# Fitting a minibinder to a phosphopantetheinyl transferase

This site on a Bacteroidota 4'-phosphopantetheinyl transferase superfamily protein mixes aromatic and aliphatic side chains with lysines, arginines and carboxylates. An 83-residue minibinder must cover the greasy parts without stranding the charges beside them. All structures and effects on binding here are computed, not measured.

Target sequence: MPIYNQWQNGGHTRAVIWKIEEPEDFFIGHTGLVSDRKSAIRRLEYLATRYLLGLSWPGFPIDQIAVSPLGKPFLPGTPLHFSISHSYPYVAVAIDTQQEVGIDIQVIQPKILRLQNKFLSPAEQAMCGDEPALITLAWAAKEAVFKRYGKGAVDFIRHMPITHMDIHAGQAELSMQFSRELPSMPVRLYGSLETDFAWSVTQ

Starting binder: MNFTLEELAEIVKERLIEEGYPDWVEDLEPVSKRFDEETNIVAVYFEDPEDPNGSLGYIDYLKVEGDTVKFLTDGTLSSAYDY

Here is the predicted structure of the unmutated complex.
């Protein structure tokens, strides 16, 4: 299966999207890994993200990925930064050679309308216009920044206000102020609205 | 810390119900319970049973020191890391 989509900024950040259509044995054979997760879908997501890391960066040490105390995957002792995300059947990875990176991918579902007030301010909800696709993109953007931060305990409304969202032909540039730690810092993101999913990556 | 992770998970459940989250939280075990001993932060995550393979679950973060529990988010949905 070819790469479903990809994006790269001009130097150090690469994002790659894969749609899972292969059986578990395909990913086991190509990664040399197995997953003991109970859910077959969760096992596919685990293996496909590692497959995609190795495909996206030859020699990526997928067997050396560790997990932080709060659950963040990372590579000990290497300057190679990465982020993973999955929303079956889609998986996404980002690799950055210079800085921490975050990526998130989310299948668009109507239920996000019931959830938006948990992660969007009224002003941000107005930016999204009660459109599930835009709300999903905003969610993916906040998730991406949360993952880049990596220390947990972020209030998505207070610490991550989206200040700008500019969308042309399904491609988005987003900005937010990140203030989980002071001083507050602007963060820029690339985003994409696809037919049935959205994804976003930190720049 | 003077709490088990199971006790802390129940505290998170009660908070989520008070915040008006769906009633399915009452009937669930958390998908993960994690503790960072350097920061004394506990993370408790529940999947949405209507979308058990999705990524729109519920998580909360607690600061736990001895007998003290403090929520670090104000009822705002937060995310678990993908593994």
């Amino acid at each position: 299966m070819p790469i479903y989509n990809q994006w790269q900024n001009g130097g150090h950040t690469r994002a790659v999207i894969w749609k899972i259509e292969e059986p578990e044995d395909f990913f086991i054979g190509h990664t040399g890994l197995v997953s003991d997760r109970k859910s077959a879908i969760r096992r596919l997501e685990y293996l496909a993200t590692r497959y995609l890391l190795g495909l996206s960066w030859p020699g990526f040490p997928i067997d050396q990925i560790a997990v932080s105390p709060l659950g963040k995957p990372f590579l000990p002792g290497t300057p190679l930064h990465f982020s993973i995300s999955h929303s079956y059947p889609y998986v996404a990875v980002a690799i950055d050679t210079q800085q921490e990176v975050g990526i998130d991918i989310q299948v668009i579902q109507p239920k996000i309308l019931r959830l938006q007030n948990k992660f969007l301010s009224p002003a941000e909800q107005a930016m999204c216009g009660d459109e599930p696709a835009l709300i999903t993109l905003a969610w993916a953007a906040k998730e991406a920044v949360f993952k880049r931060y990596g220390k947990g305990a972020v209030d998505f409304i207070r610490h991550m206000p989206i200040t700008h969202m500019d969308i042309h032909a399904g491609q988005a540039e987003l900005s937010m102020q990140f203030s989980r730690e002071l001083p507050s810092m602007p963060v820029r993101l690339y985003g994409s609205l696809e037919t049935d999913f959205a994804w976003s990556v930190t720049q | 810390m003077n709490f088990t992770l199971e006790e802390l998970a129940e505290i998170v459940k009660e908070r989520l119900i008070e915040e008006g989250y769906p009633d399915w939280v009452e009937d669930l075990e958390p998908v993960s319970k994690r503790f960072d001993e350097e920061t004394n932060i506990v993370a408790v995550y529940f999947e949405d049973p209507e979308d058990p393979n999705g990524s729109l679950g519920y998580i909360d973060y607690l600061k736990v020191e001895g007998d003290t529990v403090k929520f670090l988010t104000d009822g705002t949905l937060s995310s678990a890391y993908d593994y």

Substitutions always refer to the binder, and the starting design is the first running best.

## Candidate 1: P52E+Y83D

Binder P52 has no steady contact, while the terminal Y83 lies against target R37 and hydrogen-bonds through its backbone to target R50. Predicted binding is unchanged. D83 keeps that bond and pairs with R37, but the salt bridge from binder D51 to target K111 disappears, perhaps cancelling the gain.

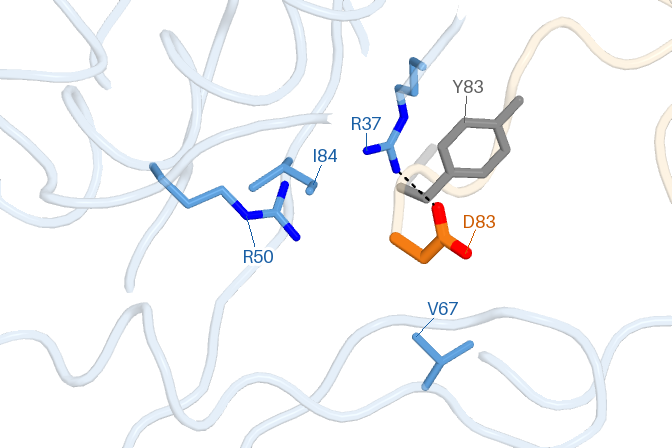
Y83D near target R37 and R50, with the old side chain gray, the new one orange and target residues blue. Here and below, any dashes link polar atoms that lie close in one sampled model; only those that persist from model to model count as bonds in the text.

## Candidate 2: S79N+Y81E

In the binder's last loop, S79 grazes target W139, E143 and F146, and Y81 rests on target G71, K72, F146 and K147. The predicted effect is neutral. N79 hydrogen-bonds to target S85, D104 and Q106, and the E81 backbone to target H86, so polar contacts may compensate for the lost ring.

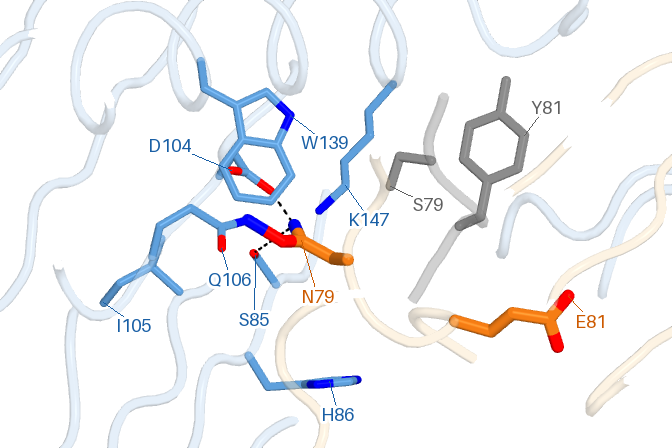
S79N+Y81E near target S85, H86, D104 and Q106, with the old binder laid onto the new pose.

## Candidate 3: R34A+L77S+S78I+Y83T

Binder R34 covers the target's P69–G71 loop, L77 sits against target K118, F119 and W139, S78 brushes the nearby aromatics, and Y83 meets target R37. Predicted binding is reduced. S77 leaves the hydrophobic patch and I78 takes its place, while A34 retains only target L70. The neighbouring residue may be an imperfect stand-in, though four substitutions share the result.

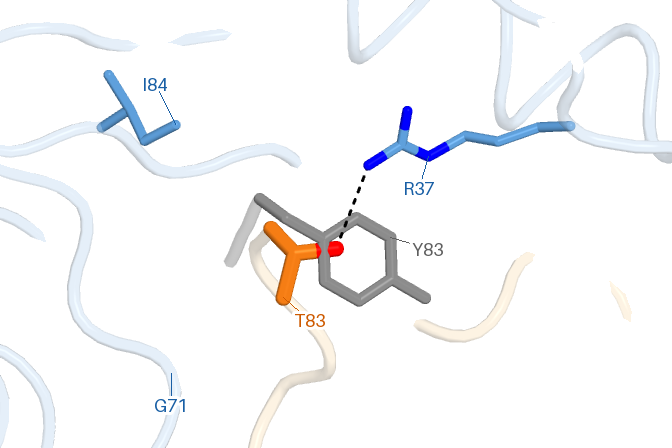
Y83T beside target R37, G71 and I84.

## Candidate 4: R34Q+I41N+E47D+L72A

Binder R34 and I41 both touch target L70, E47 pairs with target R42, and L72 contacts target A153. The predicted effect is strongly negative. No reliable pose emerges, so any explanation is tentative, but weakening several nonpolar contacts together could be costly.

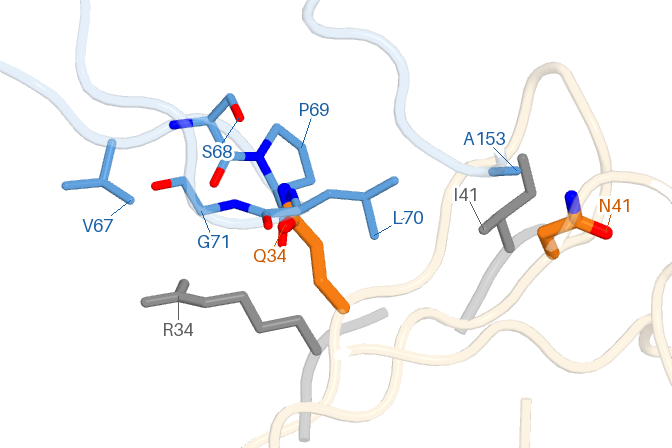
R34Q+I41N near target P69, L70 and G71, with the variant laid onto the earlier pose.

## Candidate 5: R34H+T76P+Y83E

Binder R34 lies along target P69–G71, T76 against target F156, and Y83 against target R37. Predicted binding holds steady. H34 keeps only target L70 and P76 slips off F156, while E83 forms a salt bridge with R37. Again an acidic terminus appears acceptable without a net benefit.

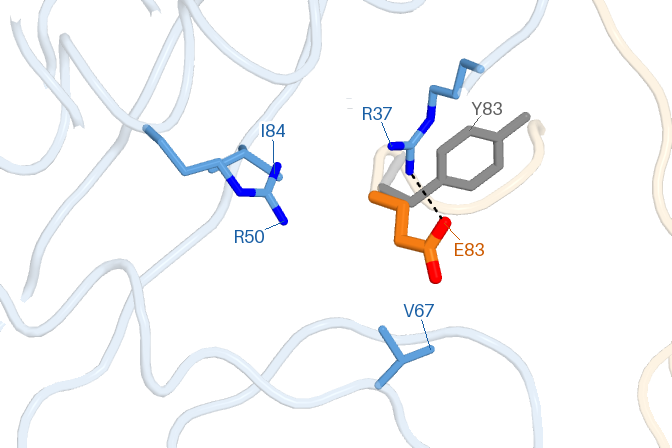
Y83E among target R37, R50 and V67.

## Candidate 6: E19V+D36P+D82S

Binder E19 grazes target K118, and D36 touches target P69 and L70. Binder D82 sits on target I84–H86 and pairs with K147, close to the target's acidic D104. This candidate is predicted to bind far more weakly. Its pose is too uncertain to read, although proline, lacking an amide hydrogen, could disrupt the binder's first strand.

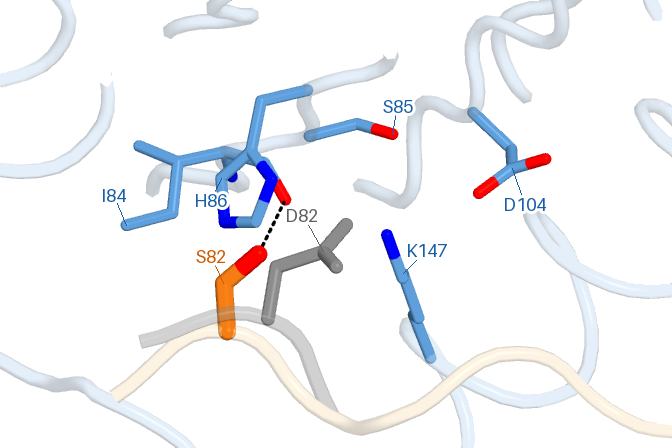
D82S near target S85, H86, D104 and K147.

## Candidate 7: Y21Q+Y81Q+D82W

Binder Y21 leans on target K118, Y81 on target F146 and its surroundings, and D82 bridges to target K147. Predicted binding is essentially unchanged. Q81 takes over hydrogen bonding to target S85, and W82 moves against target G71. This tail seems able to rearrange, making the D82 salt bridge dispensable here.

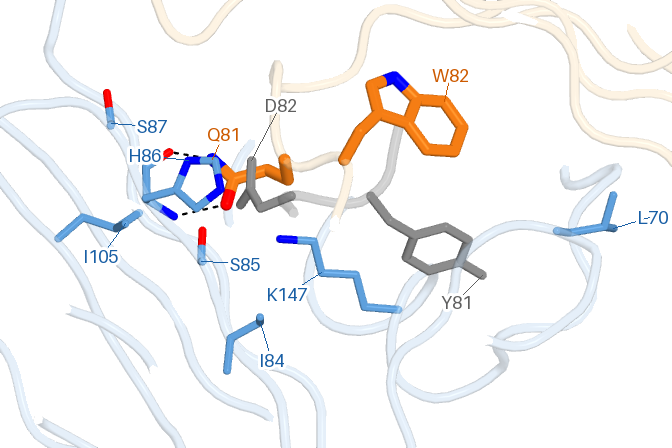
Y81Q+D82W near target S85, H86 and K147, with the old binder laid onto the new pose.

## Candidate 8: W24F+L56I

Binder W24, in the second helix, has no steady target contact; L56 touches target K111, L115 and W139. The predicted effect is positive, and this becomes the running best. I56 keeps K111 and W139, while F24 makes no lasting contact. The contacts do not explain the gain.

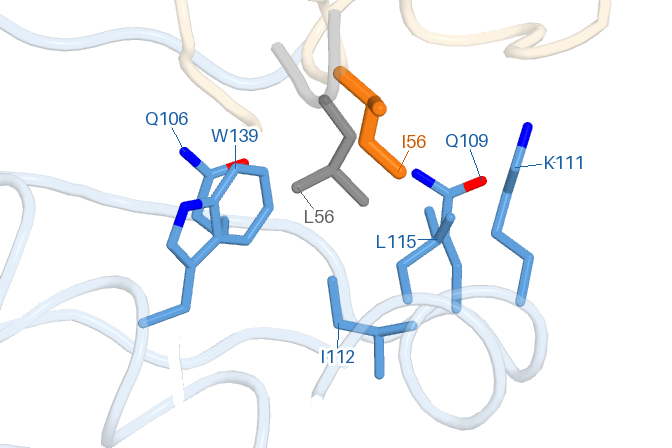
L56I among target K111, L115 and W139.

## Candidate 9: E10K+Y61T+Y81F+Y83I

Binder E10 makes no steady contact, and Y61 covers target F146, G152 and A153. Binder Y81 now touches target L70, G71 and F146, and Y83 target R37 and V67. The candidate is predicted to bind more weakly. F81 still packs, but T61 and I83 scarcely reach the target. Losing the ring at 61 is one plausible cause.

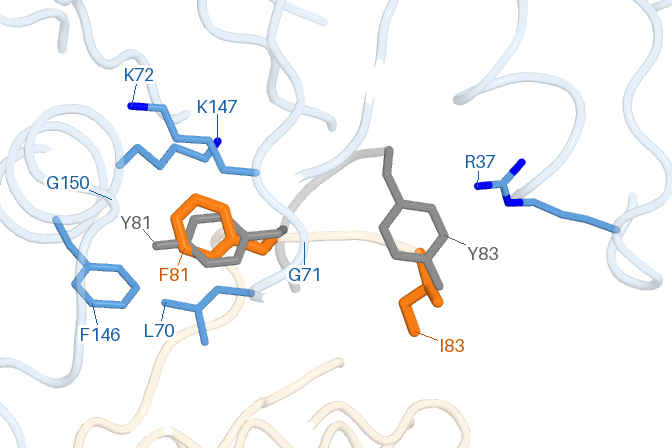
Y81F+Y83I near target R37, G71, F146 and K147.

## Candidate 10: E50K+Y61H+Y81E

Binder E50 skims target K111, Y61 lies on target F146, G152 and A153, and Y81 on target L70, G71 and F146. Predicted binding is greatly improved, and all three substitutions carry forward. H61 preserves the ring contacts and adds a hydrogen bond to the A153 backbone, which suits a loop with small side chains. K50 has no steady partner, and the E81 backbone bonds to target H86. Since Y81E appeared in a neutral candidate, histidine is the tempting explanation, but it is not tested alone.

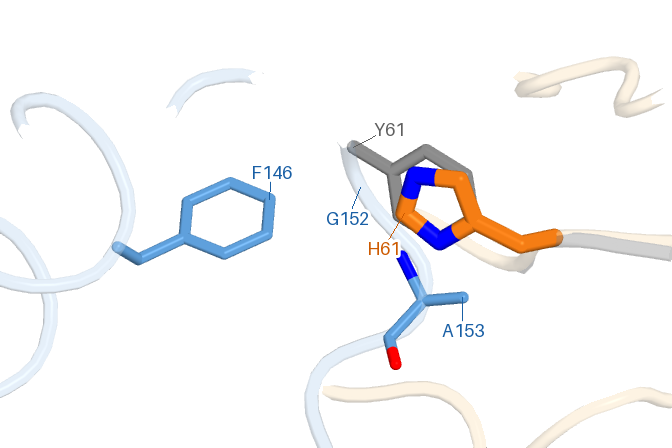
Y61H against target F146, G152 and A153.

## Candidate 11: I17T+K33A+F35Y+L77V

Binder I17 and K33 have no steady contacts, F35 grazes target P69 and L70, and L77 rests on target L115, F119 and W139. This design is predicted to bind more tightly and becomes the running best. V77 keeps those partners, adds target K118 and makes a backbone hydrogen bond to W139; the other three gain no contacts. Binder N53 also bonds to the target Y88 backbone. A shorter, strand-favoring hydrophobe may let the binder sit closer.

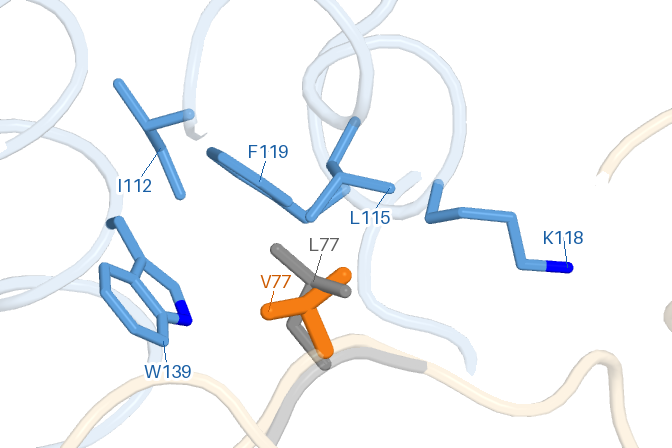
L77V among target L115, K118, F119 and W139.

## Candidate 12: D36F+E47D+T76I

Binder D36 contacts target P69 and L70, and E47 only brushes target R42. Binder T76 touches target F156 and now hydrogen-bonds to the target K118 backbone. Predicted binding is sharply reduced. D47 pairs with R42, but F36 loses L70, and I76 trades the hydrogen bond for contact with target F146. The missing hydroxyl may matter, although D36 and E47 were also replaced in earlier heavy losses.

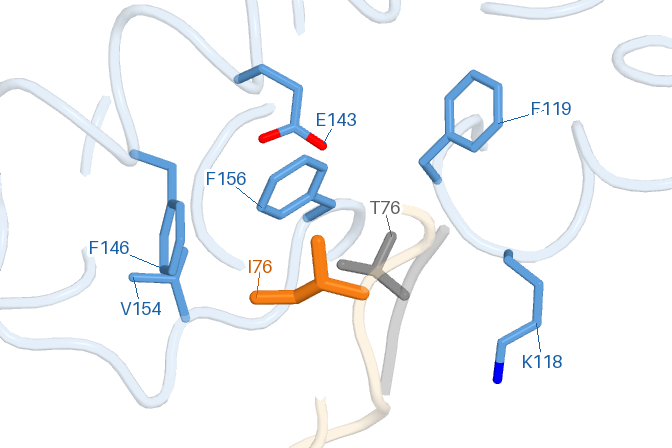
T76I near target K118, F146 and F156.

## Candidate 13: Y21K+I56L+T76A

Binder Y21 covers target L115 and K118, I56 meets target Q109, K111 and W139, and T76 bonds to the K118 backbone. The predicted effect is strongly negative. L56 still packs broadly, but K21 disengages, A76 loses the bond, and the salt bridge from binder E19 to K118 breaks. Placing lysine near a target lysine probably adds to the damage.

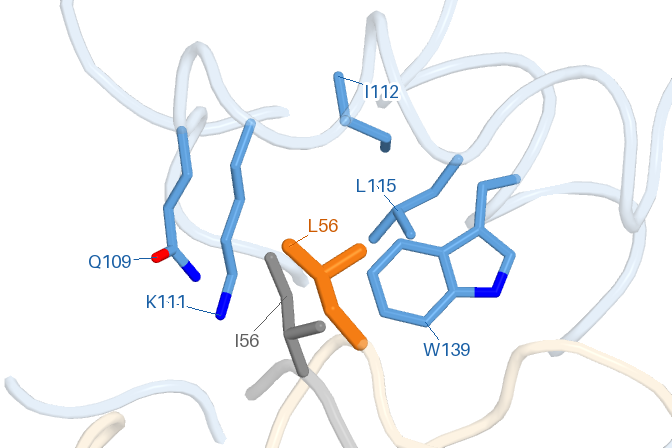
I56L among target K111, I112, L115 and W139.

## Candidate 14: Y35I+D51Q+T73M+T76Y

Binder Y35 skims target P69 and L70, D51 hydrogen-bonds to target Q109, T73 lies along target A153–D155, and T76 contacts target K118 and F156. Much weaker binding is predicted. Q51 and Y76 both lose their hydrogen bonds, M73 loses D155, and binder S55 releases target S87 and Q106. Added bulk apparently fails to repay the lost polar contacts.

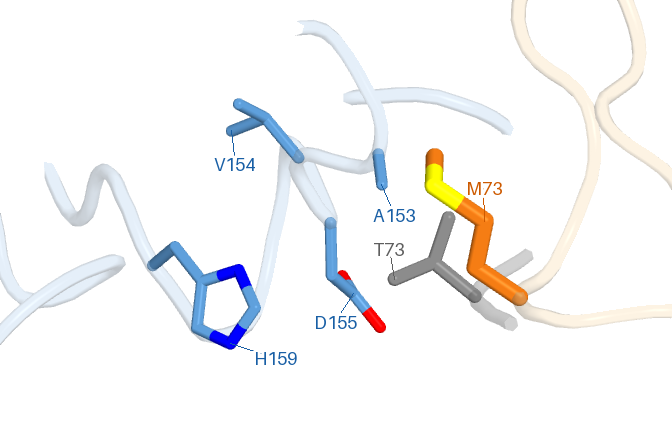
T73M beside target A153, V154 and D155.

## Candidate 15: I56D+I59L+E81H

Binder I56 sits against target Q109, K111 and W139, I59 touches target F146, and E81 grazes target H86. Predicted binding falls steeply. L59 retains F146, but neither D56 nor H81 holds a contact. Despite the nearby lysine, position 56 seems to need a hydrophobe.

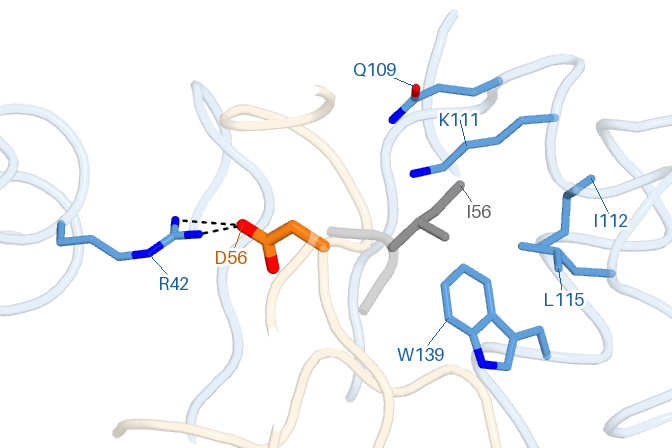
D56, from I56D, near target K111, L115 and W139.

## The resulting design

Candidate 11 is the overall best, predicted to bind much more tightly than the start, with a confidently modelled interface. It carries I17T+W24F+K33A+F35Y+E50K+L56I+Y61H+L77V+Y81E.

Final binder: MNFTLEELAEIVKERLTEEGYPDFVEDLEPVSARYDEETNIVAVYFEDPKDPNGSIGYIDHLKVEGDTVKFLTDGTVSSAEDY

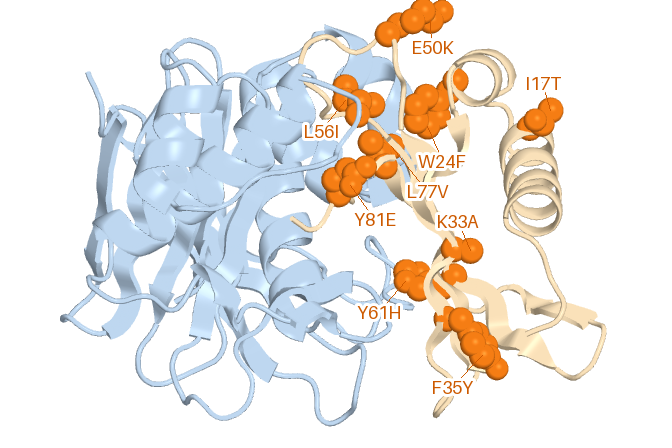
The final complex, with target pale blue, binder pale orange and substituted side chains as orange spheres.

## What the target wants

The predictions favor compact hydrophobes at binder 56 and 77, against target W139 and the K111–F119 stretch. They favor a ring at binder 61 over target F146, ideally one that also bonds to the A153 backbone. In the final model, target K118 is surrounded by binder L16, Y21, Y58 and the acidic E19 and D74, while binder N53, S55 and T76 supply hydrogen bonds. The tail at binder 81–83 is more forgiving.

The changes to avoid are charge at binder 21 or 56, shrinking 61 to threonine, and replacing T76 once its hydrogen bond has formed. Binder D36 and E47 are also safest retained. Because substitutions always came in groups, each of these preferences remains an inference.